The starting design is an 86-residue minibinder of four helices, modelled against a DUF4262 domain-containing protein from Pseudomonas, of which the sequence here may be a single domain. Every structure and outcome below is a prediction, with no affinity measurement to support it.

Target sequence: MYQATNSEIRTGIQAFGLMVLRDCGGHDGHVRTITCGFTEHGLPELICLGLPTEHIFPHMNNLFYEMVITKTRQPGPFTTDDWFTMQMQVVEADRKLAAPFAHGTERYYRGSGKTPQYMQMAWPDATGKFPWEPGFDEKYKARQPNLKSGFEPRQEFSMPTL

Starting binder: MAYELLIAQLELAVKHGLMSEEYYERLLRTFDKVDELWEKAKNNPEAYDEYLDAMEDADVPVYGLGGDPTPEFKKALEELERRFAR

Computed backbone of the complex, before any changes:
Amino acid sequence: MYQATNSEIRTGIQAFGLMVLRDCGGHDGHVRTITCGFTEHGLPELICLGLPTEHIFPHMNNLFYEMVITKTRQPGPFTTDDWFTMQMQVVEADRKLAAPFAHGTERYYRGSGKTPQYMQMAWPDATGKFPWEPGFDEKYKARQPNLKSGFEPRQEFSMPTL
Amino acid sequence: MAYELLIAQLELAVKHGLMSEEYYERLLRTFDKVDELWEKAKNNPEAYDEYLDAMEDADVPVYGLGGDPTPEFKKALEELERRFAR
């Protein structure tokens, strides 16, 4: 398993303003794609769980361009138009839930005085459901965990036993 | 359209010696492969898992720069990005 070093991350940020990190780690083996560099501009990093890095990378790069370079897109949650003819949602992520998937970005900023925040770029299952919605296809829950900020606690933790 | 800016940026990196032509061409082939899998999947829900699993076993970092950027590269990149803004 390859993990970019802090020097490699710095070089990518110096060259393009943004480094996109791939992580195929963990015992589940699913692809995780995380940005490093939005934090330099006081913006949340992007995290996408379960889609091919090569497919999501161009869109992460375009978002950096729009939010940082041209400033034509406001930071914050949004729904994508027709990126892949798939309507994705970009939502604020709970840092406690997101940080475990973003080891390289967390390591890069450790000790820097900056604390990365995250947005989840979420994709829908075949019936159009997102991870935070009831009915999200069970077979994709491991591939795309729900990181959404403000998500209510799971019912099994909150339900009365009576 | 999603790839146009990225491809232009990567071509600039190759021109300035920051990325090898071999690595750049490999990236283009992987973009084409994933695109092909998605074209099949968007019209066939049973191909969705094949698309999702695309390149999952790839052990290559997303970028492969061979050196630090120069002021000349950074200036050229700014010009390139300005053209994409209009």

The binder's first helix lies against target Phe57, Pro58 and Tyr65, its second against target Glu54, His55 and Phe84, and its third reaches target Trp123, Tyr140 and Arg143. A long loop then passes target Arg22 and Tyr2 before the fourth helix settles on target Phe16 and Tyr65. Each mutant is made from, and compared with, the best design so far, called the incumbent. Changes always refer to binder residues.

The first mutant is Gln9→Ile + Ala58→Thr. Gln9, in the first helix, rests on target Phe16 and hydrogen-bonds to target Asn61, while Ala58, in the loop, grazes target Arg22. The pair is predicted to impair binding severely. Ile9 finds no stable partner and Thr58 only brushes the target. The lost amide hydrogen bond may matter, but the changes cannot be separated.

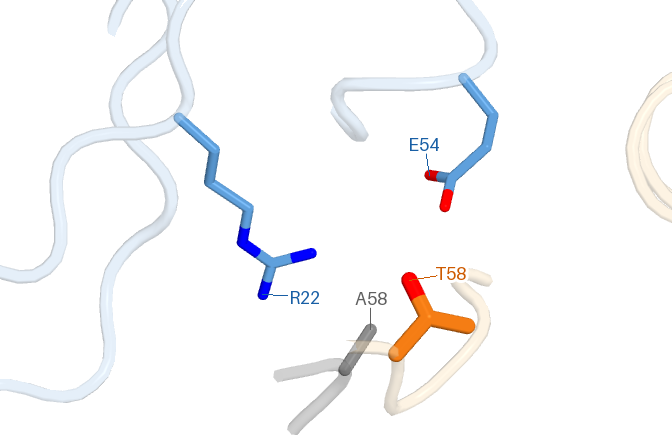
Ala58→Thr beside target Arg22 and Glu54, with the old side chain gray, the new one orange and target residues blue. In every panel, a dashed line is a polar contact in that particular model; the text goes by what most predictions agree on, which may be fewer bonds.

Asp59→Leu alters a loop residue in faint contact with target Met1 and Tyr2. The modelled interface deteriorates sharply, and no reliable binding arrangement emerges. Such slight original contacts do not explain the loss.

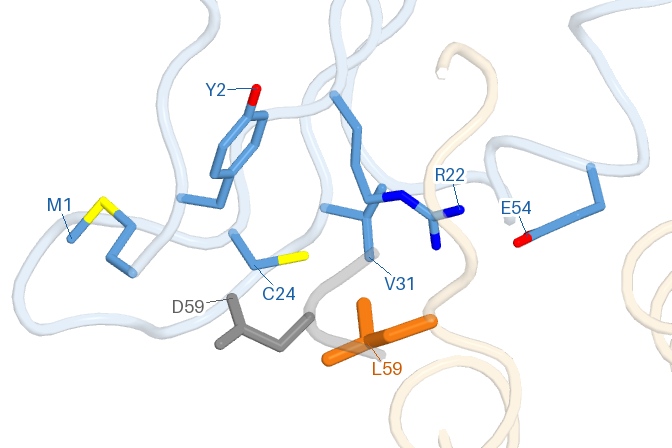
Asp59→Leu, overlaid on the earlier pose, near target Met1, Tyr2 and Arg22.

Leu5→Phe enlarges a first-helix side chain lying against target Tyr65. It is predicted to be damaging. Phe5 still meets that tyrosine, but binder Glu81 loses its hold on it, suggesting that the larger ring disturbs a shared site.

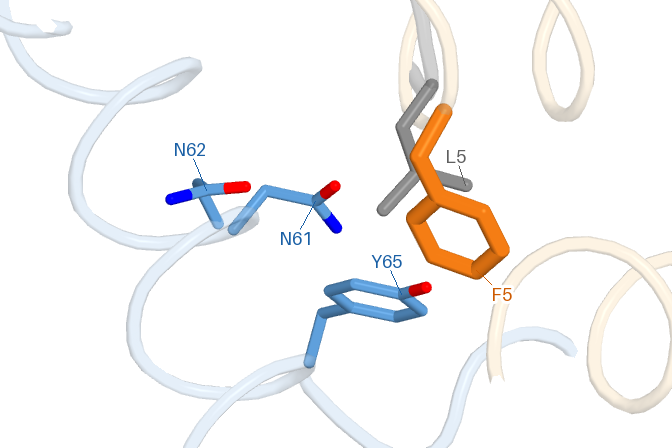
Leu5→Phe with target Asn61, Asn62 and Tyr65.

In Pro61→Tyr, the loop proline that leans on target Tyr2 is replaced. Predicted binding is greatly impaired, and the binder cannot be placed with confidence. Proline restricts the backbone and may hold the loop in a shape that tyrosine does not sustain.

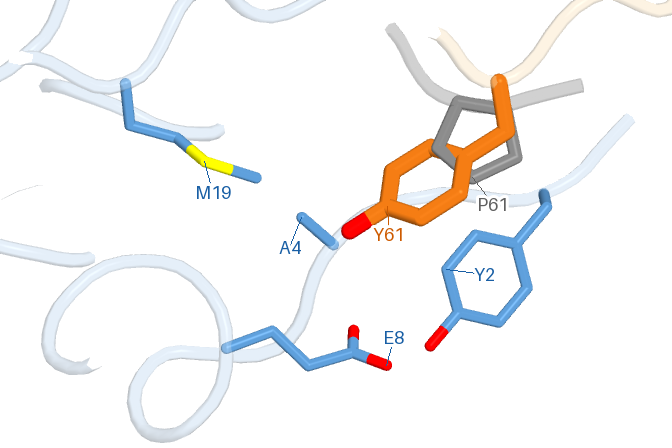
Pro61→Tyr with target Tyr2, Ala4, Glu8 and Met19.

Met55→Arg puts a positive charge where methionine, just beyond the third helix, lies against target Glu54. The change is predicted to be highly damaging and leaves the docking uncertain. A nearby acid does not guarantee a useful salt bridge, and repulsion from target Arg22 is one possible difficulty.

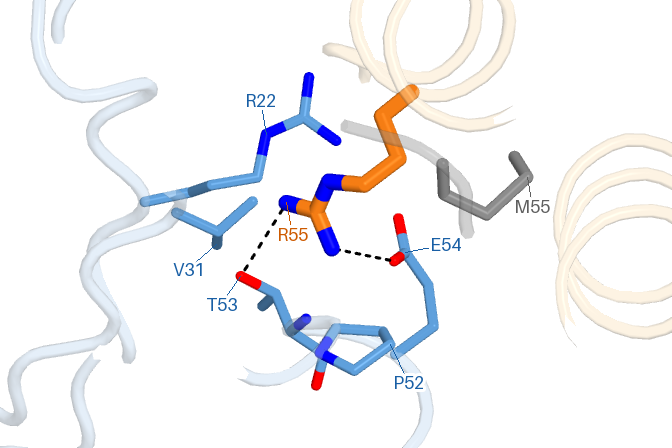
Met55→Arg with target Arg22, Pro52, Thr53 and Glu54.

Tyr51→Glu + Ala85→Val involves two helices. Tyr51, in the third, covers target Leu51, Pro52 and His55 and hydrogen-bonds to the histidine; Ala85, in the fourth, bonds through its backbone to target Tyr65. The modelled interface deteriorates badly, with no dependable pose. Exchanging a well-packed ring for a charge is a plausible cause, although the valine may contribute.

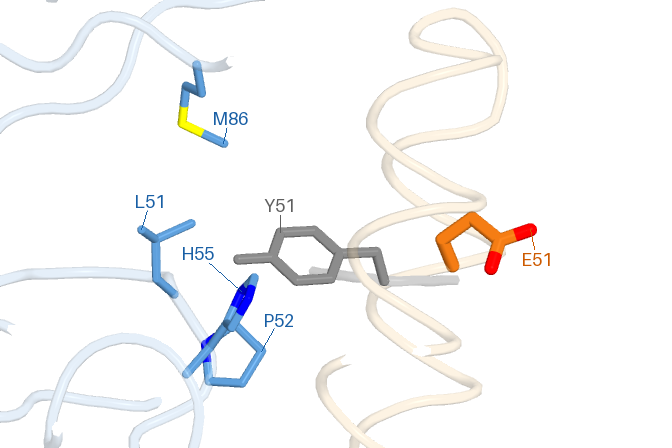
Tyr51→Glu, overlaid on the earlier pose, with target Leu51, Pro52, His55 and Met86.

Phe31→Tyr adds a hydroxyl to a second-helix ring that sits against target Glu54 and Phe57. This is predicted to impair binding severely, and the complex is no longer well defined. The site may lack either room for the hydroxyl or a partner to repay its burial.

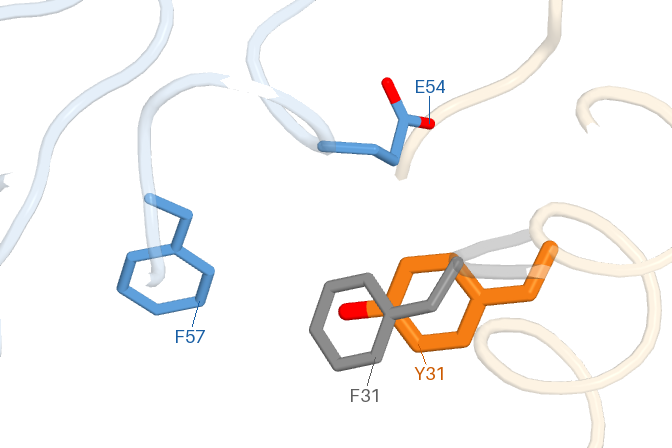
Phe31→Tyr with target Glu54 and Phe57.

Asp59→Tyr + Phe73→Glu combines the lightly engaged loop aspartate with a fourth-helix ring resting on target Ala15 and Phe16. The pair is predicted to be tolerated, though without gain, so the incumbent stays. The binder adopts a different pose, with Tyr59 against target Glu54 and Glu73 making no lasting contact. Aspartate thus seems dispensable in this setting, but the result says little about either change in the original pose.

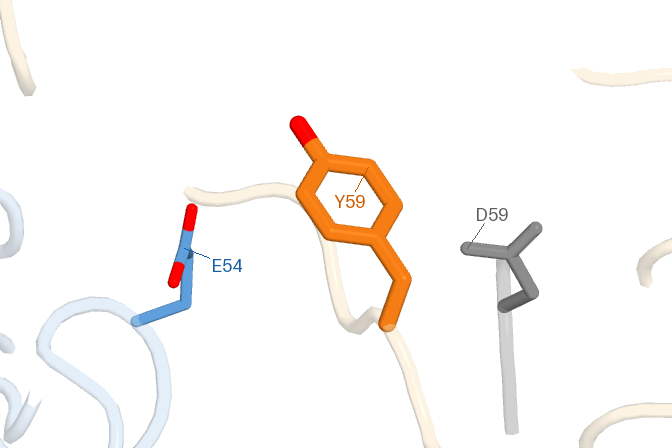
Asp59→Tyr near target Glu54, with the old binder overlaid on the new pose.

Trp38→Leu + Ala54→Val follows. Trp38, in the second helix, spans target His55, Phe84 and Met86 and hydrogen-bonds to the backbone of that phenylalanine; Ala54, in the loop, fits against target Pro52. The mutant is predicted to be very damaging. Both replacements merely skim the target, and binder Val34 also leaves target Pro52. Leucine lacks the indole's reach and hydrogen-bond donor, while valine may fit the alanine's space poorly.

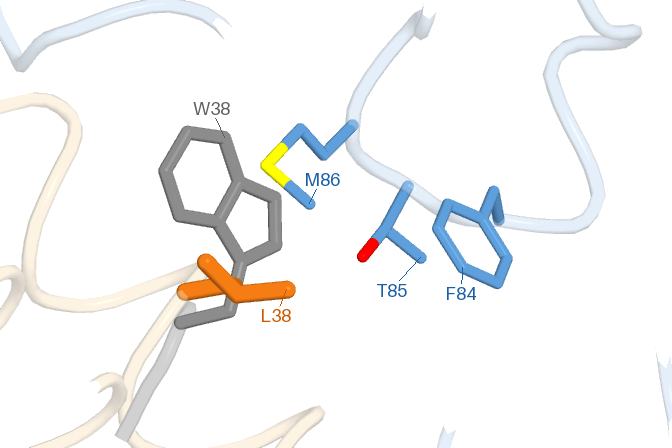
Trp38→Leu with target Phe84, Thr85 and Met86, the old binder overlaid on the new pose.

Phe84→Gly removes the binder's fourth-helix ring from target Tyr65. The modelled interface deteriorates markedly. Gly84 makes no persistent contact, the binder shifts, and hydrogen bonds to target Arg22 and Thr11 disappear. The ring may help to seat the whole binder, and glycine may also loosen the helix.

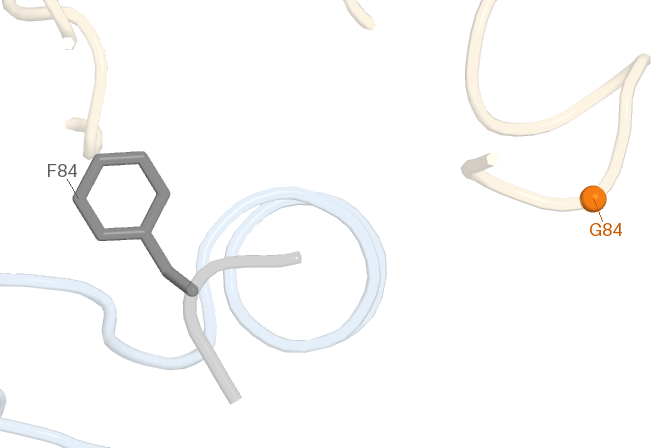
Phe84→Gly, with the old binder overlaid on the new pose and no target residue near enough to draw.

Tyr48→Gln + Phe84→Lys changes the same ring together with a third-helix tyrosine, which lies against target Trp123 and Tyr140 and hydrogen-bonds to the backbone of target Pro124. The predicted impairment of binding is large. Gln48 only grazes target Ala126 and Tyr140, and Lys84 has no settled partner. Flexible polar side chains probably substitute poorly for aromatic surfaces, though either change could dominate.

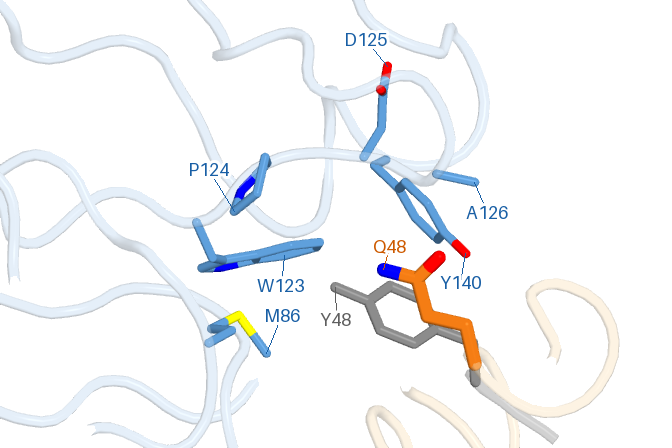
Tyr48→Gln with target Trp123, Pro124, Ala126 and Tyr140.

Gln9→Val + Thr30→Val replaces the glutamine at target Phe16 and Asn61 and a second-helix threonine adjoining target Glu54. This is predicted to be strongly damaging. Val30 retains its contact, but Val9 has no stable one, and in a shifted pose binder Leu5 and Leu6 leave target Tyr65 and Phe57. As with isoleucine, a branched hydrophobe cannot reproduce the glutamine's hydrogen bond, although neither is tested alone.

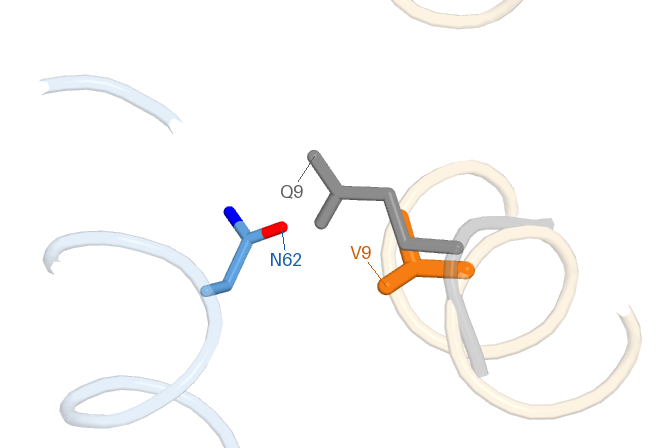
Gln9→Val near target Asn62, with the old binder overlaid on the new pose.

Glu81→Met concerns a fourth-helix residue that lies along target Tyr65 and bonds to it through the backbone. The change is predicted to be tolerated, with no clear gain, and is not kept. Methionine preserves both interactions, which suggests that they do not depend on the charge.

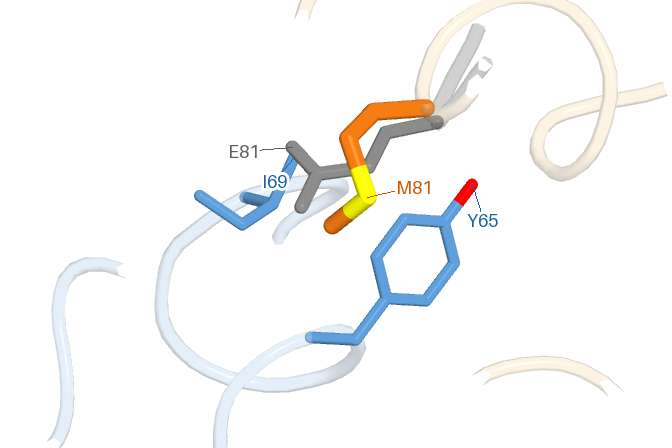
Glu81→Met with target Tyr65 and Ile69.

Gly64→Met adds a side chain at a loop position without regular target contact. It is predicted to improve binding, and this mutant becomes the incumbent. Met64 reaches target Tyr2, and binder Ala2 gains contact with target His59. The flexible, nonpolar side chain probably covers aromatic surface that glycine leaves unused.

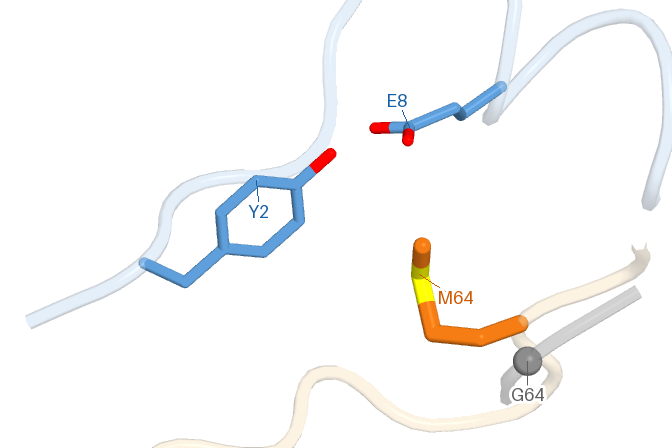
Gly64→Met with target Tyr2 and Glu8.

Glu56→Ser + Ala58→Pro alters two loop residues. In the incumbent, Glu56 only brushes target His30, Val31 and Arg143, and Ala58 grazes target Met1 and Arg22. The pair is predicted to be advantageous and is carried forward with Met64. Ser56 hydrogen-bonds to target Arg22 and Glu54, while Pro58 rests on target Met1 and forms a backbone-to-backbone hydrogen bond with target Tyr2. A short polar side chain and a stiffer backbone may seat the loop more closely, but their separate contributions are unknown.

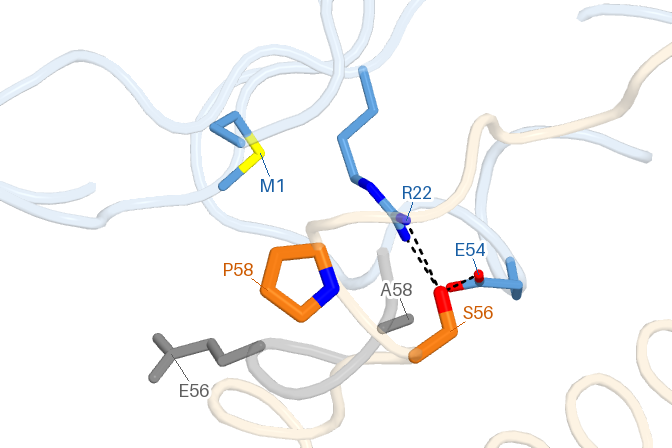
Glu56→Ser + Ala58→Pro with target Met1, Arg22 and Glu54, the old binder overlaid on the new pose.

In Val62→Asn + Ala85→Phe, the loop valine now lies against target Arg22, Thr53 and Phe57, and the alanine bonds through its backbone to target Tyr65. The mutant is predicted to be tolerated but no better, and is set aside. Asn62 makes no lasting contact, whereas Phe85 meets target Asn62, Tyr65 and Thr70. A gain at one site may offset a loss at the other.

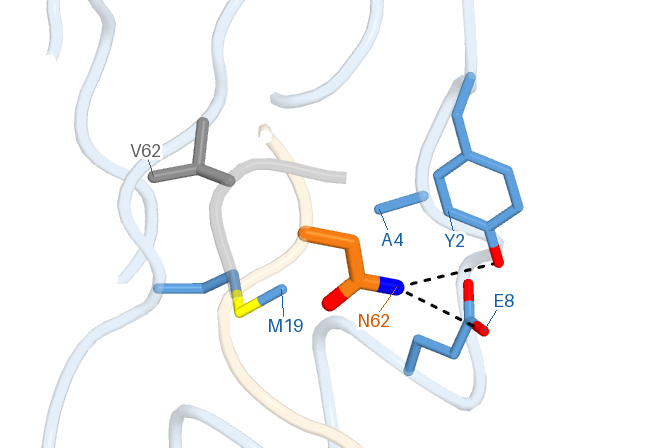
Val62→Asn near target Tyr2, Ala4, Glu8 and Met19, with the old binder overlaid on the new pose.

The best design overall carries Glu56→Ser + Ala58→Pro + Gly64→Met. Its interface is modelled with confidence, and it is predicted to bind far better than the starting design. Met64 is no longer among its clear contacts, so the lasting benefit of that change may not come from direct packing.

Final binder: MAYELLIAQLELAVKHGLMSEEYYERLLRTFDKVDELWEKAKNNPEAYDEYLDAMSDPDVPVYMLGGDPTPEFKKALEELERRFAR

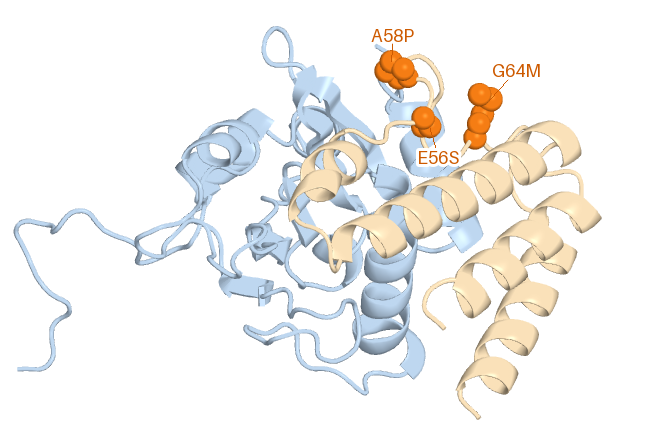
The final complex, with the target pale blue, the binder pale orange and side chains that differ from the start as orange spheres.

Against this target, the predictions favor aromatic residues on the helices and a closely fitted loop. Single changes support keeping the binder's Phe31 at target Glu54 and Phe57, its Leu5 and Phe84 near target Tyr65, and its Met55 and Pro61 in the loop, although the Phe84 contact is not evident in the final model. Paired changes point less firmly to the large hydrogen-bonding rings of Trp38, Tyr48 and Tyr51, and to an amide at position 9. The gains come in the loop facing target Met1, Tyr2 and Arg22, from methionine at 64 and from a small hydroxyl at 56 combined with proline at 58. Position 81 accepts a long side chain, acidic or neutral. The predictions argue against stripping the helices of their interface rings, and against extra bulk at 5, a hydroxyl at 31, arginine at 55, leucine at 59 and tyrosine at 61.